Edits to a nanobody modelled against a Bufo caspase-8-like protein

The target is a caspase-8-like protein from Bufo, possibly a single domain of it.

Target sequence: MTDFITLLHEICSQLESSNISELTFLCKDLIPQKFCNGKQDTDLFIILYERCYIDENNTSLIEELLFYLKRYDLLQKHFNVSTNTMVERLKNPAMAKISPYRHLLYELGNLVSNSKLVEVKRNFTDILPKVTLEKVTNLWDLFIEFEKKDMIRKDNLDYLKQMSEYVEDENFKELILSYEKSKAVKKTSLQP

Starting nanobody, numbered sequentially along the chain: QVQLQESGGGLVQAGGSLRLSCAASGGTVDIFRMAWFRQAPGKAREFAAGIGILTGSTDYEDSVKGRFTISRDNAKNTMYLQMNSLKPEDTAVYYCAAEDLLLVSGRITAESFAYWGKGTQVTVSS

All structures and effects on binding are computed predictions, presumably fair estimates, and none has been measured.

The first candidate carries D30Y in CDR1 and ranks about the same as the starting design, which remains the running best. Aspartate and tyrosine both rest against target K91, which suggests that the negative charge matters little here. Elsewhere, binder V104 loses its backbone hydrogen bond to target K70.

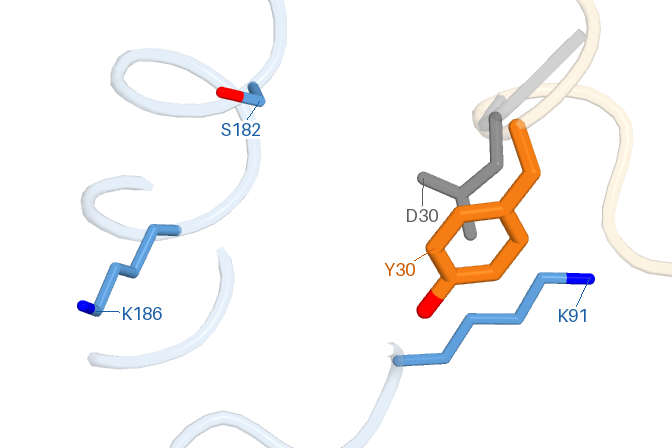
D30Y, with the old side chain in gray, the new one in orange, and target K91, S182 and K186 in blue. Throughout, dashed lines are the polar contacts of just the one model drawn; the text follows the consensus of the predictions, so the two can differ.

With T55K in CDR2, the design ranks far worse. The threonine lies against target K173 and E174 and hydrogen bonds to E174 through both backbone and side chain, whereas the lysine variant cannot be placed reliably on the target. Losing the hydroxyl and bringing a long, positive side chain close to K173 probably outweigh any attraction to E174.

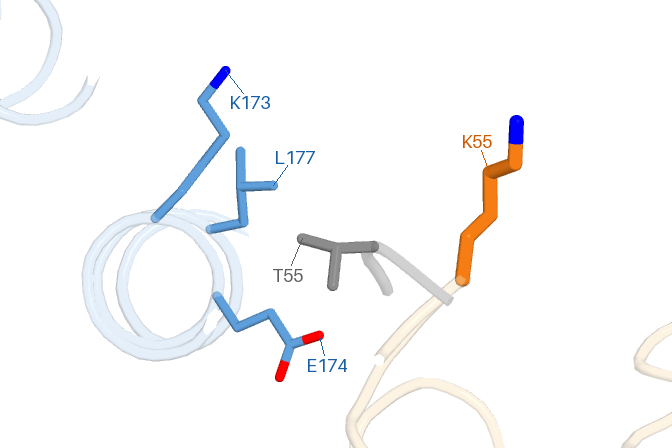
T55K beside target K173, E174 and L177.

G56T, also in CDR2, leaves the ranking essentially unchanged and is not kept. The glycine only grazes target E174, and the threonine finds no lasting partner. The pose shifts, with binder S57 gaining a hydrogen bond to E174 while binder T55 loses its backbone bond to it, so gains and losses may roughly cancel.

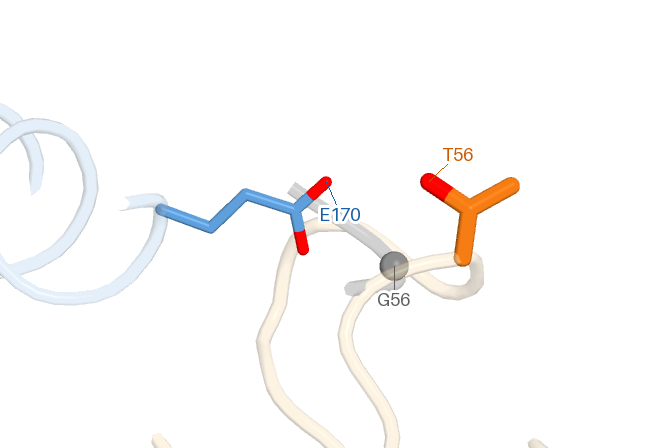
G56T shown with target E170.

The CDR2 edit L54Y ranks level with the running best and is set aside. Tyrosine retains the leucine's backbone hydrogen bond to target E174 and its contacts with target L177, S178 and K181, and also leans against E174. This helical surface appears to accommodate an aromatic ring without rewarding the added bulk.

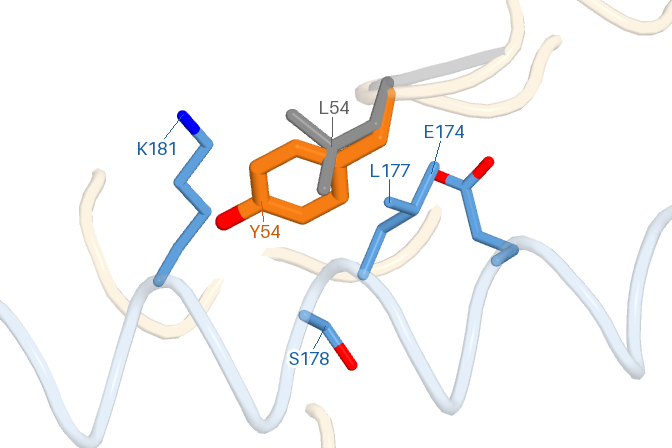
L54Y with target E174, L177, S178 and K181.

I53Y, one residue earlier in CDR2, makes no appreciable difference to the ranking and is not retained. Both residues engage target E174 through a backbone hydrogen bond. Because that bond comes from the main chain, the identity of the side chain plausibly has little bearing on it.

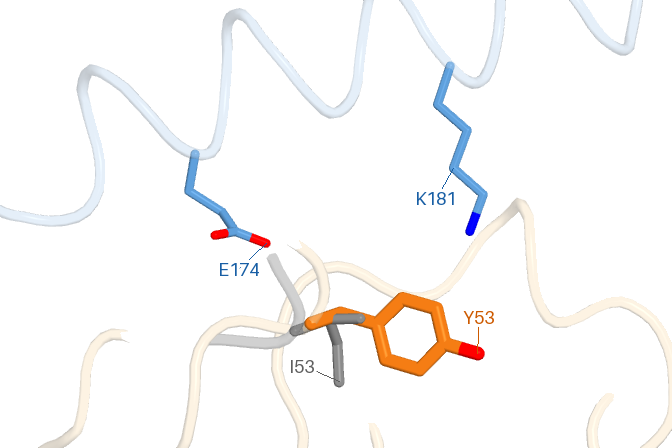
I53Y near target E174 and K181.

A candidate with L103F in CDR3 ranks worse. The leucine sits against target F67 and V87, and phenylalanine extends this footprint to target Y68, L90 and K91. However, the pose shifts, binder L102 leaves F67 and V87, and binder L54 loses its backbone hydrogen bond to target E174. The larger ring seems to gain its contacts at the expense of other binder residues.

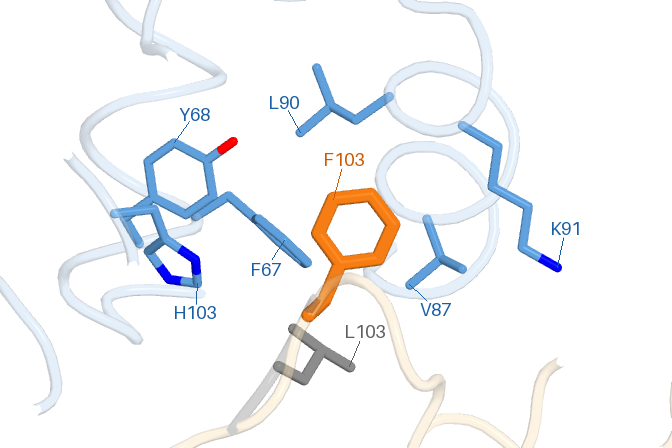
L103F with target F67, Y68, V87, L90, K91 and H103, the old binder superimposed on the new pose.

Introducing L54D in CDR2 makes the design rank far worse. The leucine covers target L177, S178 and K181, while the aspartate variant has no dependable predicted arrangement. Since tyrosine is tolerated here, the position likely needs a sizeable nonpolar surface. Aspartate lacks one and may also be repelled by target E174.

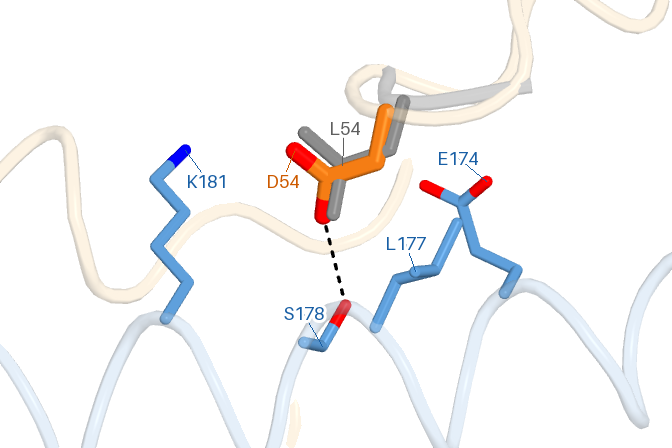
L54D alongside target E174, L177, S178 and K181.

The CDR3 candidate L102P ranks far worse than the running best. The leucine occupies a hydrophobic patch formed by target F67, V87 and L90, and with proline the prediction does not settle on a trustworthy complex. Proline has less reach, lacks a backbone NH and restricts the loop's shape, any of which could contribute.

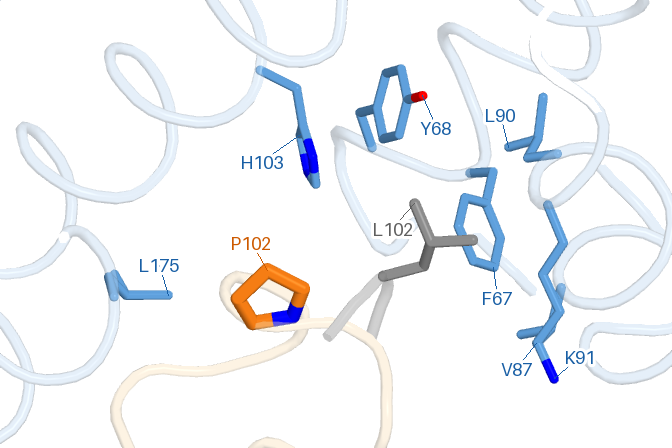
L102P superimposed on the earlier design's pose, with target F67, Y68, V87, L90, K91, H103 and L175.

For R33Y in CDR1, the ranking is far worse. The arginine makes only marginal contact with target N171, yet the tyrosine variant's position on the target is uncertain. The direct contacts do not explain so large an effect, although the arginine might help to organize the neighbouring loops.

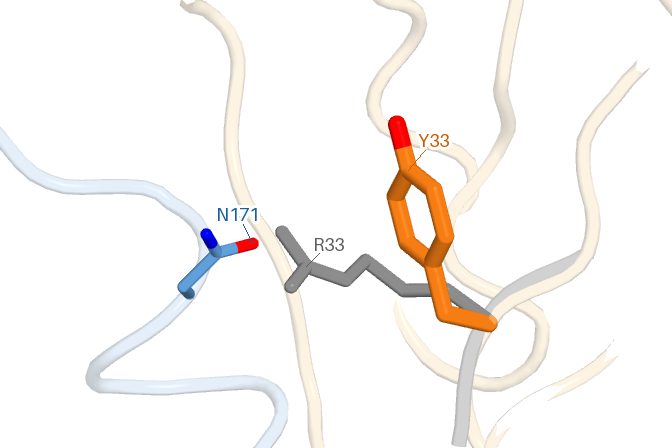
R33Y overlaid on the earlier design's pose, near target N171.

With V104M in CDR3, the design ranks far better and becomes the running best. Valine touches target L175 and forms a backbone hydrogen bond to target K70. Methionine lacks that bond in this model but lies against both L175 and S178, so its longer, flexible side chain may fit the target helix more closely. The pose also shifts: binder L101 gains target K181 and S182, binder L102 leaves target F67 and V87, and the salt bridge from binder D100 to target K91 becomes a simple contact. The benefit may therefore reflect the whole rearrangement.

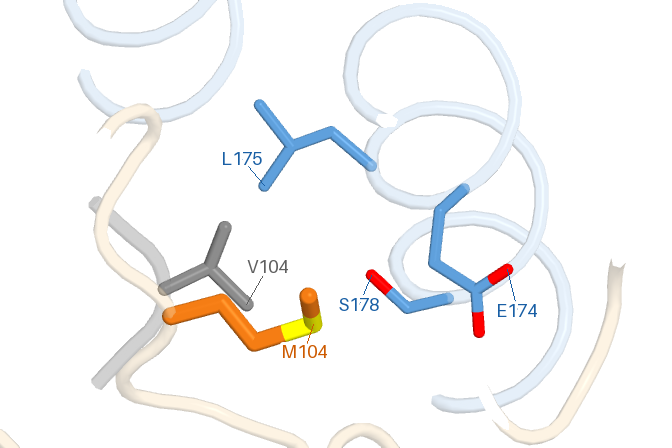
V104M with target E174, L175 and S178, the old binder superimposed on the new pose.

D100E, made in CDR3 of the design that now carries M104, ranks far worse. Aspartate rests against target K91, whereas glutamate hardly meets it, and binder L101 loses contact with target K181. The charge is unchanged, which points to the extra methylene as a poor geometric fit for this loop.

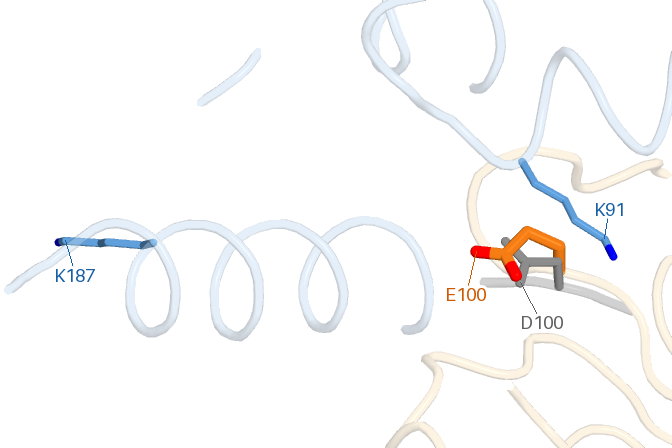
D100E shown with target K91 and K187.

The candidate bearing A114V, late in CDR3, ranks worse. Alanine lightly brushes target V87, E88 and K91, while valine makes firmer contact with V87. Binder M104 gains a backbone hydrogen bond to target H103, but binder L103 loses target F67. The branched side chain may disturb the seating of CDR3 on the hydrophobic patch.

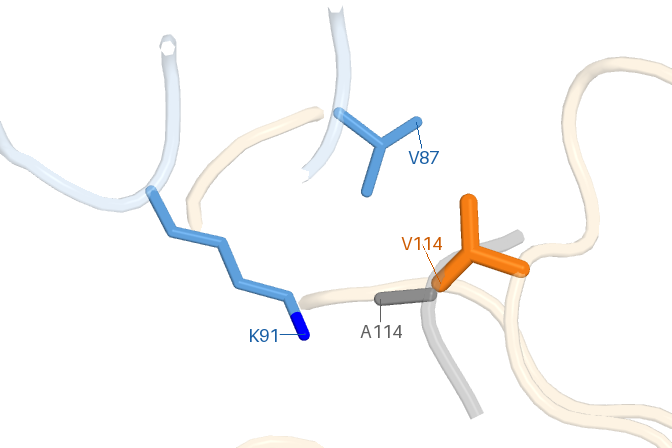
A114V beside target V87 and K91.

D30V in CDR1 ranks on a par with the running best and is not carried forward. In this pose the aspartate only skims target V185, and valine has no persistent contact. Together with D30Y, this suggests a peripheral position that accepts quite different side chains.

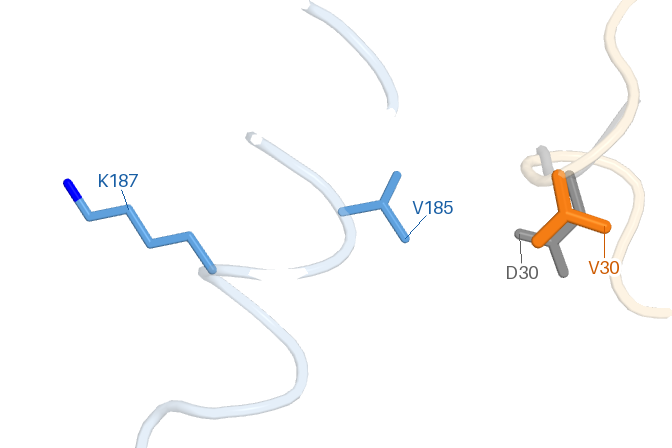
D30V with target V185 and K187.

The ranking stays much the same with I53T in CDR2, so isoleucine is retained. The backbone hydrogen bond to target E174 persists, as it does with tyrosine. Contacts appear elsewhere, including a backbone bond from binder L101 to target S178 and packing between binder M104 and target L104, but they bring no clear advantage.

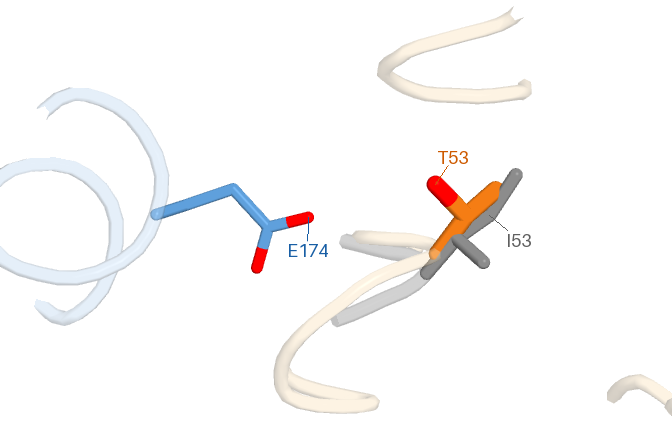
I53T next to target E174.

E111F in CDR3 gives a candidate that ranks worse. Glutamate and phenylalanine both lie against target Y72 and T83, so the ring finds no new partner. Binder R107 loses target L111, while binder V29 and Y115 gain contacts with target K181 and K91, respectively. These mixed changes do not clearly account for the result.

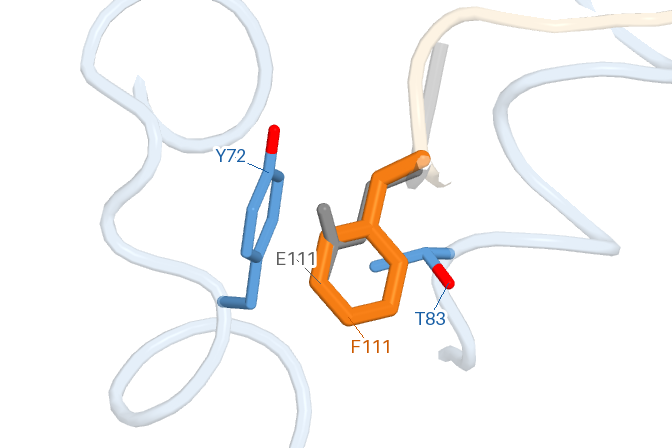
E111F alongside target Y72 and T83.

The CDR2 edit G52L ranks better and joins V104M in the running best. Glycine scarcely reaches target E174, whereas leucine lies against target E170 and E174, presumably along the nonpolar stems of these glutamates. The pose shifts, bringing binder L102 back to target F67 and L90 and binder F32 to target N171. In exchange, binder F32, D100 and L101 lose contact with target S178, K91 and K181, respectively. Both the added local packing and the reseating of CDR3 could contribute.

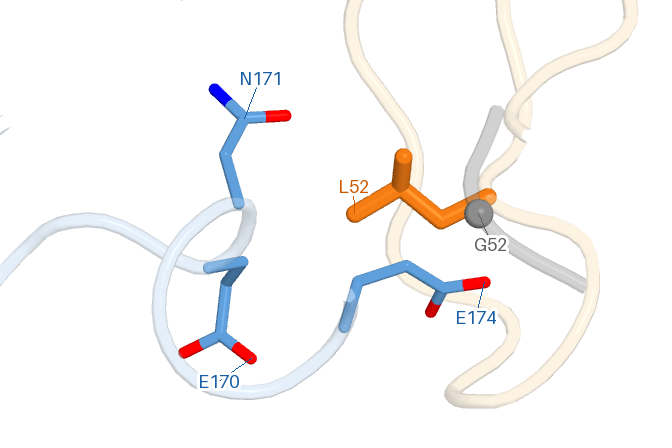
G52L with target E170, N171 and E174.

The best design overall combines G52L and V104M and ranks far better than the start, with a confidently predicted interface.

Final sequence: QVQLQESGGGLVQAGGSLRLSCAASGGTVDIFRMAWFRQAPGKAREFAAGILILTGSTDYEDSVKGRFTISRDNAKNTMYLQMNSLKPEDTAVYYCAAEDLLLMSGRITAESFAYWGKGTQVTVSS

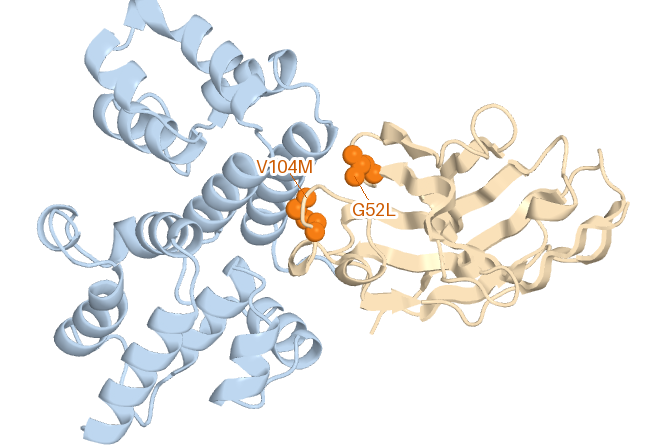
The whole final complex, with the target in pale blue, the binder in pale orange, and the side chains that differ from the start as orange spheres.

The predictions favor a binder that engages two parts of this target. One is the helical stretch from target E170 to S178, where E174 accepts or shares hydrogen bonds with the backbone of binder I53, L54 and T55 and with the T55 hydroxyl. Around this network, the preferred binder residues are leucine at 52, a large residue with nonpolar surface such as leucine or tyrosine at 54, a small polar threonine at 55, and a long, flexible methionine at 104. In the final model, binder F32 and M104 both meet target N171 and L175, and binder R33 hydrogen bonds to N171.

The other is the hydrophobic patch of target F67, V87 and L90, for which the predictions favor leucines at binder 102 and 103. Nearby, binder Y115 hydrogen bonds to target K91 and the backbone of binder M104 to target K70. Binder D100, E111 and A114 each outrank the single alternative tried, although none is a main contact in the final model. Binder positions 30, 53 and 56 tolerate the replacements tried without gaining from them.

The predictions disfavor aspartate at binder 54, lysine at 55, proline at 102 and tyrosine at 33, as well as the larger side chains tried at 100, 103, 111 and 114. Added nonpolar bulk is expected to help binding only selectively, as at 52 and 104, where a small residue appears to leave room against the target helix.